Interviewer: What chemical problem does this site on Mycolicibacterium Gp69 pose?

Designer: A binder has to satisfy backbone hydrogen-bonding groups and cover hydrophobic side chains along the target's strands, while also accommodating charged loops.

Interviewer: The target sequence is: MSDTRVCIYANEVAGPFTDRTARLTIVGQFSLPNVGSTALTMEYVLGQINNETPAGFVAPTRVALAEVHGGDGQLREGDMVQINHTQFMVTADNFAEWSGE

The starting design, a 94-residue minibinder, is: DLYLGIEPVGGPGWPGVSDAQLERLAALLRRLEREDYASAEDRAWAKARATANFLNRNTDVFVLHDSQDDGSVLVSLFDDDTDEVLAVWRIPVQ

Here is the predicted structure of the unmutated complex.
């Protein structure tokens, strides 16, 4: 059993990213126990990073996000979270799996 | 060499990626090279994104991309089991 690998990308361009216009820089990587659901993992990651008091394992990522976004460094629309081989775009309301080819 | 404007940075070639998969990637990248872009930076991103998306979806290696200050994009291939970096490629601004 392998842990789930998570990679957080900050988008330096405001708004949703596309195949043509984005500037996604890696701002954090960490591992989580594998719980068998990528969508549940994404919900957990989003909640942990955007918490008012981020846990220790995401705190460095939150600092790096603040360097890109300013303010308190929460994920915003256009950022991306990659969980193993699956990429999720952060949207205005929540998130969406990005399935482009 | 099957790559259009992709530069090696470290590691051997494309570990975990078959010749047939590399031919498919090369064809995809050739199509992208023929499209219009607002900037060379946008072209580099499009190529990096297509590379990472193709490899993540079609191979057992997982692939990350990281936009650089100069507009180029690093594409890193990792072993799924060990998390070891197997290879790094750079998509230059061209």
């Amino acid at each position: 059993m392998s842990d789930t690998r998570v990679c957080i990308y900050a988008n330096e361009v405001a708004g949703p990213f596309t195949d043509r216009t984005a500037r996604l820089t890696i701002v954090g990587q960490f591992s989580l126990p594998n719980v068998g659901s990528t969508a549940l993992t994404m919900e957990y990651v989003l909640g942990q990073i955007n918490n008012e008091t981020p846990a220790g394992f995401v705190a460095p990522t939150r600092v790096a996000l603040a360097e890109v976004h300013g303010g308190d460094g929460q994920l915003r629309e256009g950022d991306m979270v990659q969980i193993n081989h699956t990429q999720f775009m952060v949207t205005a309301d929540n998130f969406a799996e990005w399935s482009g080819e | 060499d099957l790559y259009l404007g992709i530069e090696p940075v470290g590691g051997p070639g494309w570990p975990g990626v078959s010749d047939a998969q590399l031919e498919r990637l090369a064809a995809l990248l050739r199509r992208l090279e023929r499209e219009d872009y607002a900037s060379a930076e946008d072209r580099a991103w499009a190529k990096a994104r297509a590379t990472a998306n193709f490899l993540n979806r079609n191979t057992d290696v997982f692939v990350l991309h990281d936009s650089q200050d100069d507009g180029s994009v690093l594409v890193s291939l990792f072993d799924d089991d060990t998390d070891e970096v197997l290879a790094v490629w750079r998509i230059p601004v061209q």

What kind of evidence do we have?

Designer: All structures and outcomes here are computed, not measured.

Interviewer: What happens with L64→A and D66→N, in the binder's second strand?

Designer: Predicted affinity is far lower. Originally L64 rests against target C7 and I26, while D66 contacts I26 and hydrogen-bonds to its backbone. The variant has no reliable pose, and neither change can be blamed separately.

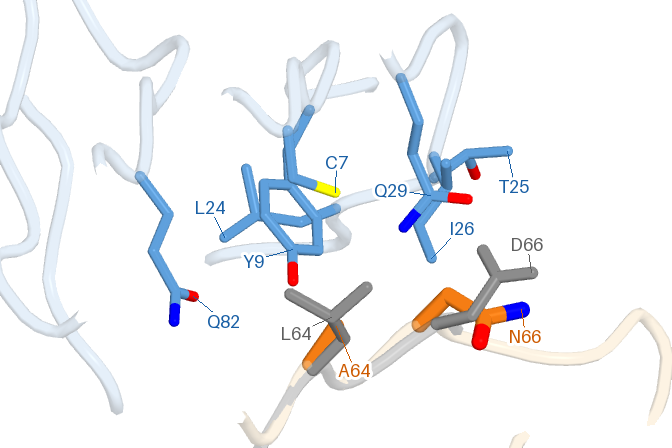
L64→A and D66→N near target C7, I26 and neighbours, with old side chains gray, new ones orange and target residues blue. Dashes in these pictures mark polar contacts in a single prediction; the description keeps to bonds found in a majority of the models.

Interviewer: And V63→L with H65→Q, on the same strand?

Designer: The pair scores far below the start. V63's backbone bonds to target Q82, while H65 lies against target Y9 and L24 and hydrogen-bonds to Y9 and Q87. The variant's placement is too uncertain to say which contacts survive.

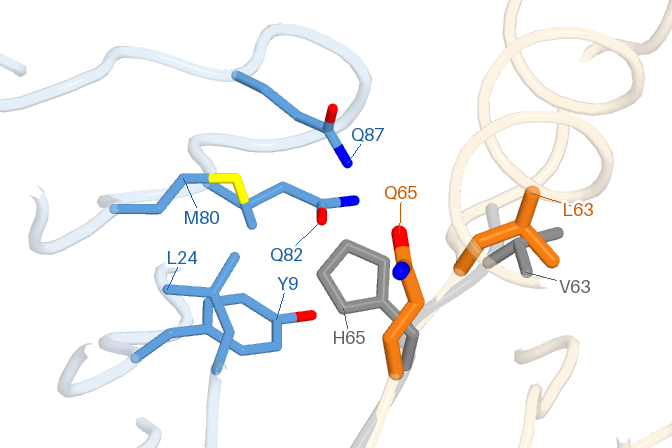
V63→L and H65→Q with target Y9, L24, Q82 and Q87.

Interviewer: What about H65→F alone?

Designer: It is predicted to be severely damaging, with no dependable pose. Phenylalanine keeps a ring but lacks histidine's hydrogen-bonding nitrogens, so aromatic character alone seems insufficient.

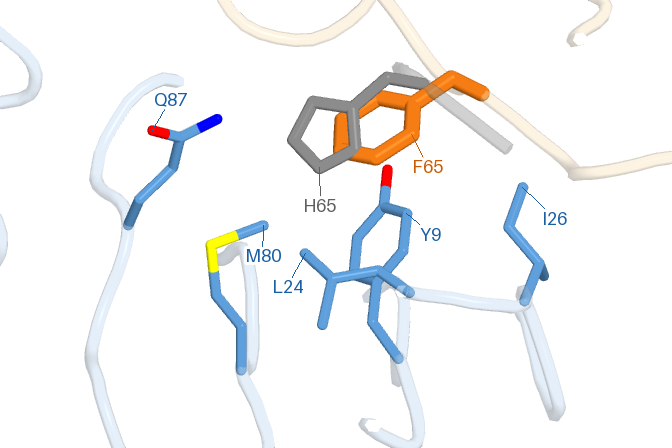
H65→F with target Y9, L24 and Q87.

Interviewer: How do the loop changes Y37→H and D70→N fare?

Designer: Predicted affinity decreases sharply. Y37 leans on target R20 in the start, whereas D70 only grazes target R23. Either change could explain why the variant cannot be placed reliably.

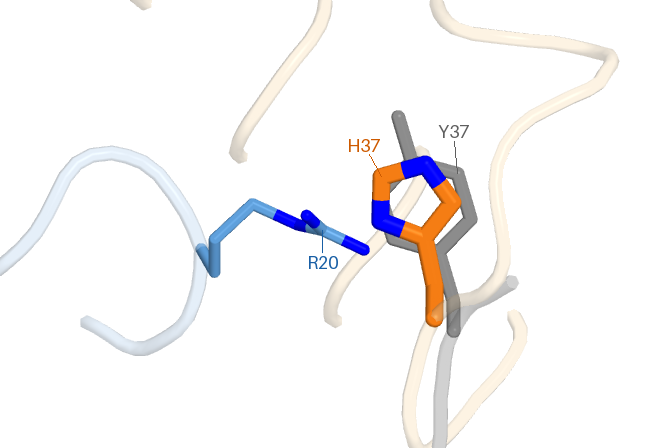
Y37→H near target R20, with the variant overlaid on the earlier pose.

Interviewer: And the loop change D36→E?

Designer: It scores above the start and becomes the running best. Both residues bond to target R20 through their backbone, and binder H65 gains contact with target M80. The longer acid makes no new contact itself, so its benefit may be indirect.

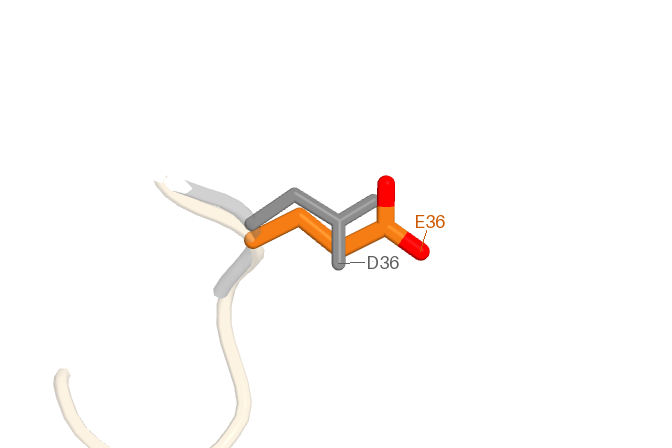
D36→E in the binder.

Interviewer: What does A52→S do in the second helix?

Designer: This variant is far inferior by the score. Alanine has no stable partner, while serine bonds to target Q87. Binder N56 gains a bond to target H85, but H65 loses target Q87 and M80, and R49 loses its packing against target D19. Those losses may outweigh the new bonds.

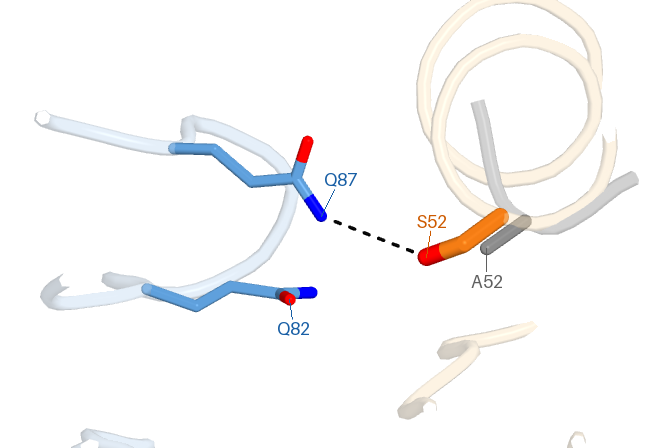
A52→S with target Q82 and Q87.

Interviewer: And H65→Q by itself?

Designer: Predicted affinity is much lower. Glutamine still touches target Y9, but loses the backbone bond to it and the contacts with target L24, M80 and Q87. Since phenylalanine also fares badly, histidine's shape and polarity probably matter together.

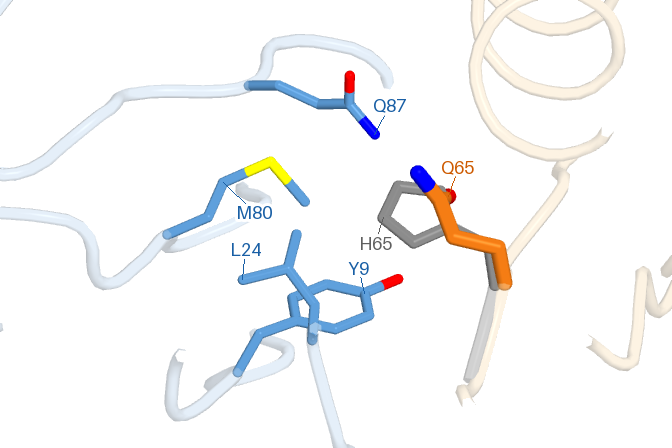
H65→Q with target Y9, L24, M80 and Q87.

Interviewer: What about R49→W in the second helix, with G71→N in the third strand?

Designer: Together they score far below the running best, without a trustworthy pose. Beforehand, R49 lies against target D19 and W98, and G71 skims target R23. Removing a positive charge beside D19 may hurt, but that change is not isolated.

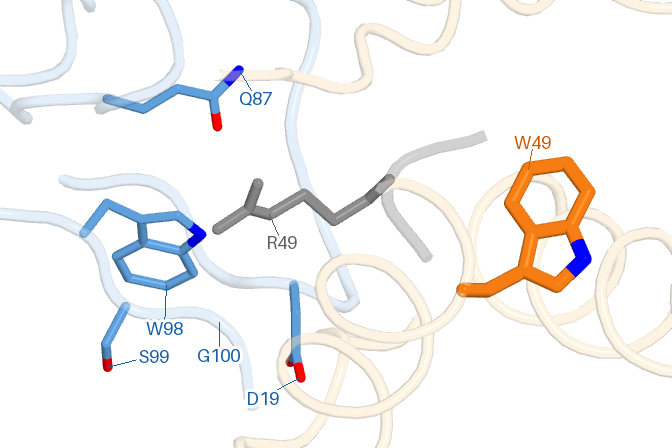
R49→W overlaid on the earlier pose, near target D19, Q87 and W98.

Interviewer: And G71→T alone?

Designer: It is predicted to be very damaging, and the pose becomes uncertain. Glycine's marginal contact with target R23 explains little. This position may need glycine's small size or backbone freedom, which asparagine also lacks.

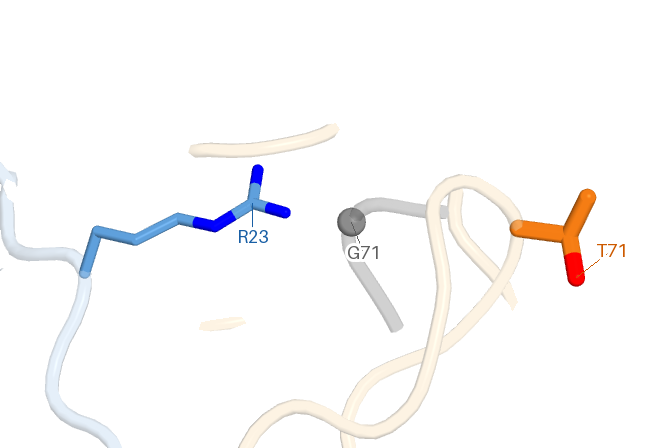
G71→T overlaid on the earlier pose, near target R23.

Interviewer: What follows from W45→H, in the second helix?

Designer: Predicted affinity increases, and the change joins E36 in the running best. Tryptophan bonds to target T18's backbone and covers target R20, T21, A22 and L24. Histidine instead sits against target R23, which gains a hydrogen bond from binder S39 and a salt bridge from binder D42. R49 also reaches target F17, although H65 loses target M80 and Q87. The smaller ring may let polar partners gather around the arginine.

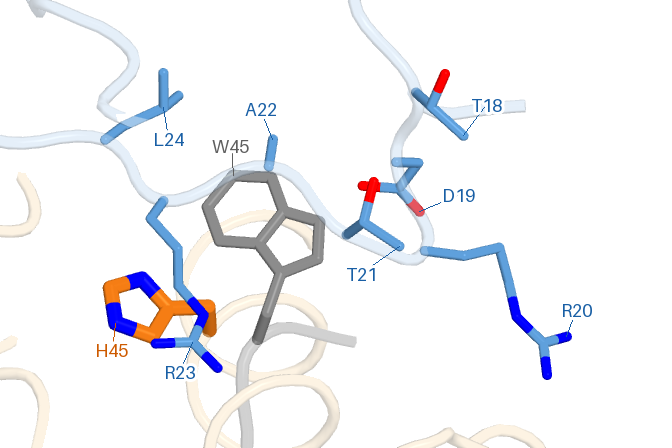
W45→H with target residues T18 through L24.

Interviewer: And V63→A, in the second strand?

Designer: It is predicted to be tolerated, scoring about level, and is not kept. The bond to target Q82 uses this residue's backbone and survives, although binder R49 loses contact with target A22 and L24.

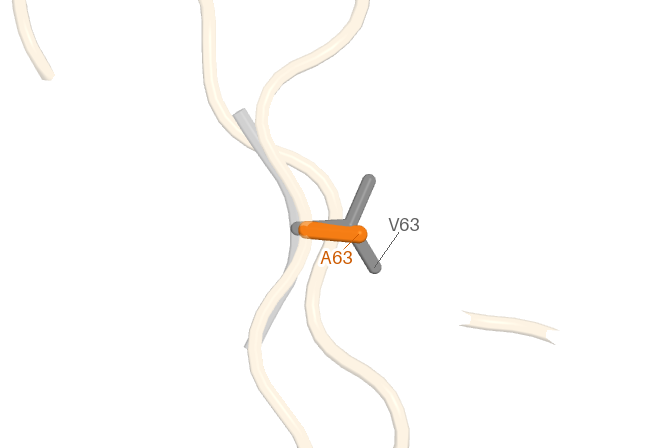
V63→A in the binder.

Interviewer: What about G10→A in the first strand, together with A52→S?

Designer: This variant is superior by the score, and both changes carry forward. Position 10 has no lasting target contact either way. S52 again bonds to target Q87, while H65 loses target L24. H65 has already given up its Q87 bond in this background, so serine may no longer compete with it. Still, neither change can take the credit alone.

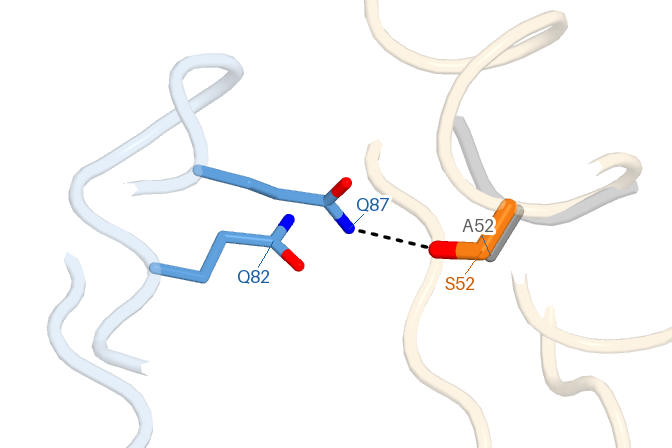
A52→S with target Q82 and Q87.

Interviewer: How does the loop change D83→G fare?

Designer: Predicted affinity is about unchanged, and the running best stands. Glycine gives up the salt bridge to target R5, and binder F78 also loses R5, suggesting that these contacts are dispensable.

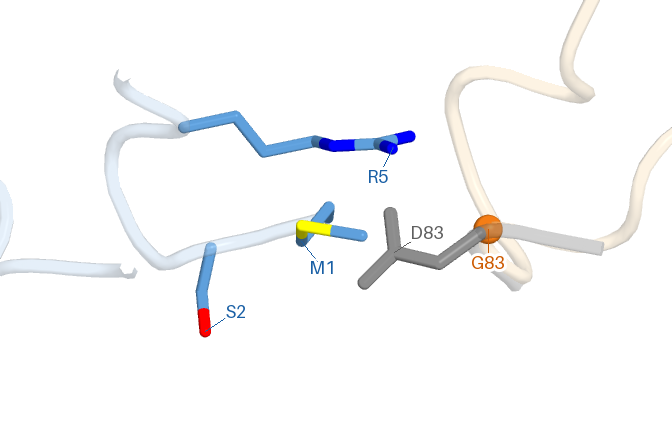
D83→G with target M1, S2 and R5.

Interviewer: And the reversal H45→W?

Designer: It scores far below the running best. Tryptophan still touches target R23, but binder S39 loses its bond to R23, and R49 its salt bridge to target D19. The larger ring again seems less compatible with the surrounding polar contacts.

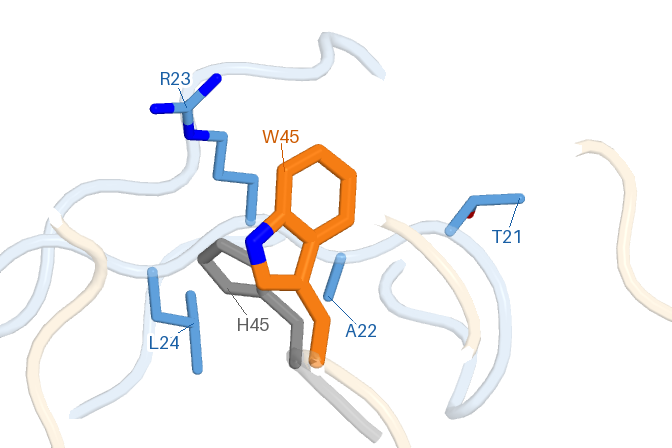
H45→W with target T21, A22, R23 and L24.

Interviewer: What about E33→Q, in the first helix?

Designer: The variant scores about level, so E33 stays. Neither the acid nor the amide holds a contact with the target.

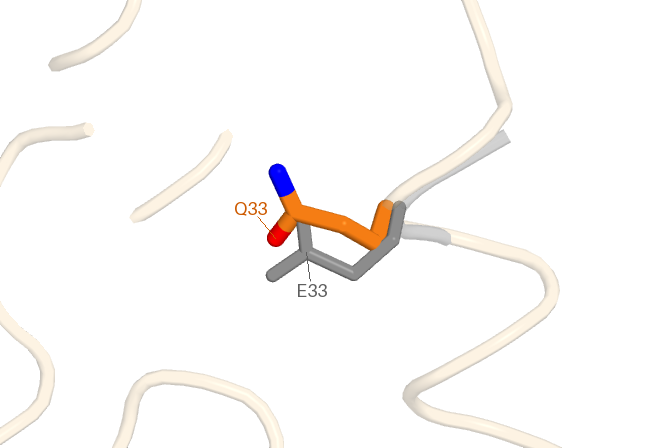
E33→Q in the binder.

Interviewer: And A20→E, in that same helix?

Designer: Predicted affinity holds steady, and the change is not adopted. Neither residue engages the target, though binder N53 gains a bond to target W98's backbone.

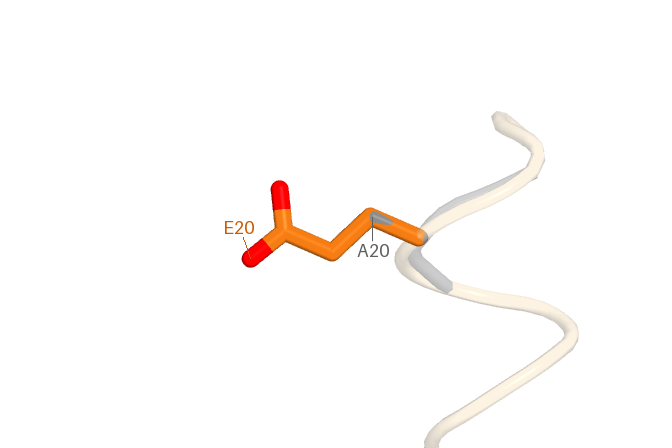
A20→E in the binder.

Interviewer: What happens when D83→G is paired with the nearby loop change V85→L?

Designer: The pair is predicted to be tolerated, without displacing the running best. The salt bridge to target R5 again disappears at no evident cost, and position 85 has no stable partner before or after.

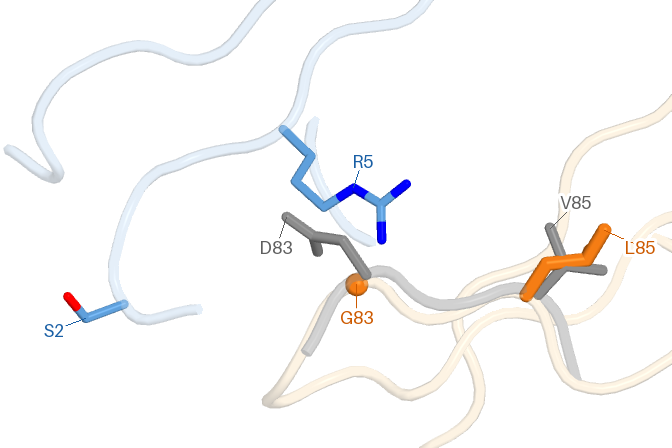
D83→G and V85→L with target S2 and R5.

Interviewer: And L64→E with H65→Q, in the second strand?

Designer: Predicted affinity is lower. E64 keeps target C7 and bonds to target Q29, but loses leucine's contact with target I26. Q65 retains histidine's contacts with target Y9, while target R23 trades binder S39 for E41. A charge may suit this hydrophobic patch poorly, though the glutamine could also contribute.

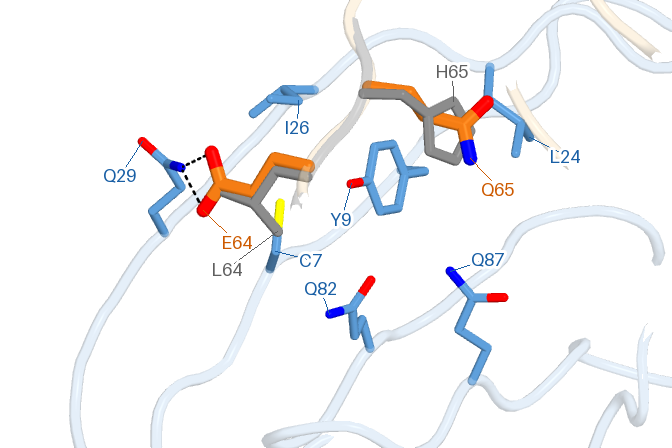
L64→E and H65→Q with target C7, Y9, I26 and Q29.

Interviewer: What about V85→L alone?

Designer: It scores about the same as the running best and is not kept. Neither side chain settles against the target.

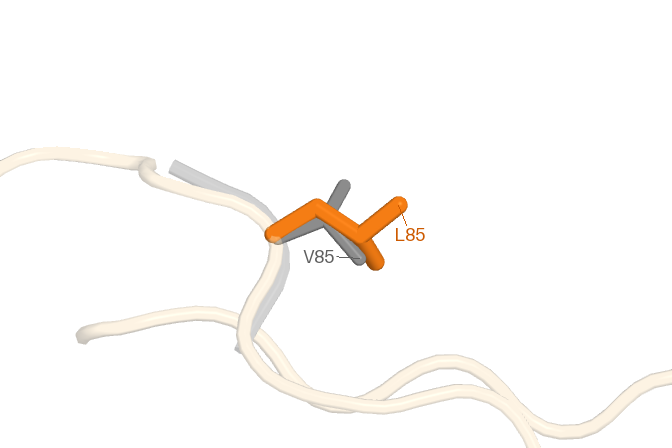
V85→L in the binder.

Interviewer: Which design is best overall?

Designer: The one carrying G10→A, D36→E, W45→H and A52→S, which scores far above the start and has a confidently predicted interface. Its sequence is: DLYLGIEPVAGPGWPGVSDAQLERLAALLRRLEREEYASAEDRAHAKARATSNFLNRNTDVFVLHDSQDDGSVLVSLFDDDTDEVLAVWRIPVQ

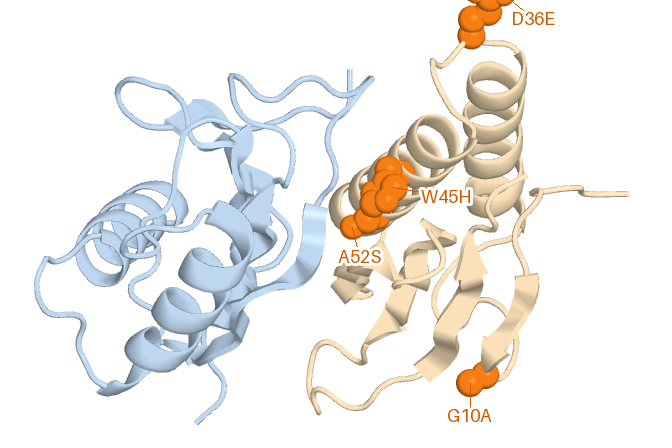
The final complex, with the target pale blue, the binder pale orange and side chains that differ from the start as orange spheres.

Interviewer: So what does this target want from a binder?

Designer: The predictions favor a binder strand that hydrogen-bonds along the site, with hydrophobic L64 against target C7 and I26, histidine at 65 against target Y9, and D66 at target I26's backbone. Around the target's arginines, they favor acids, polar groups and rings: binder E35, E36 and Y37 meet R20, while S39, D42 and a compact H45 meet R23. Binder R49 supplies a long, positive side chain between target D19 and W98. A small hydroxyl at 52 reaches target Q87, but is favored only in the variant that also has A10 and H45.

Binder positions 20, 33, 83 and 85 accept the changes tried, and 63 accepts alanine. The predictions disfavor tryptophan at 45, phenylalanine or glutamine at 65, and threonine in place of G71. Replacing Y37, R49, L64 or D66 also looks risky, though that evidence comes only from paired changes.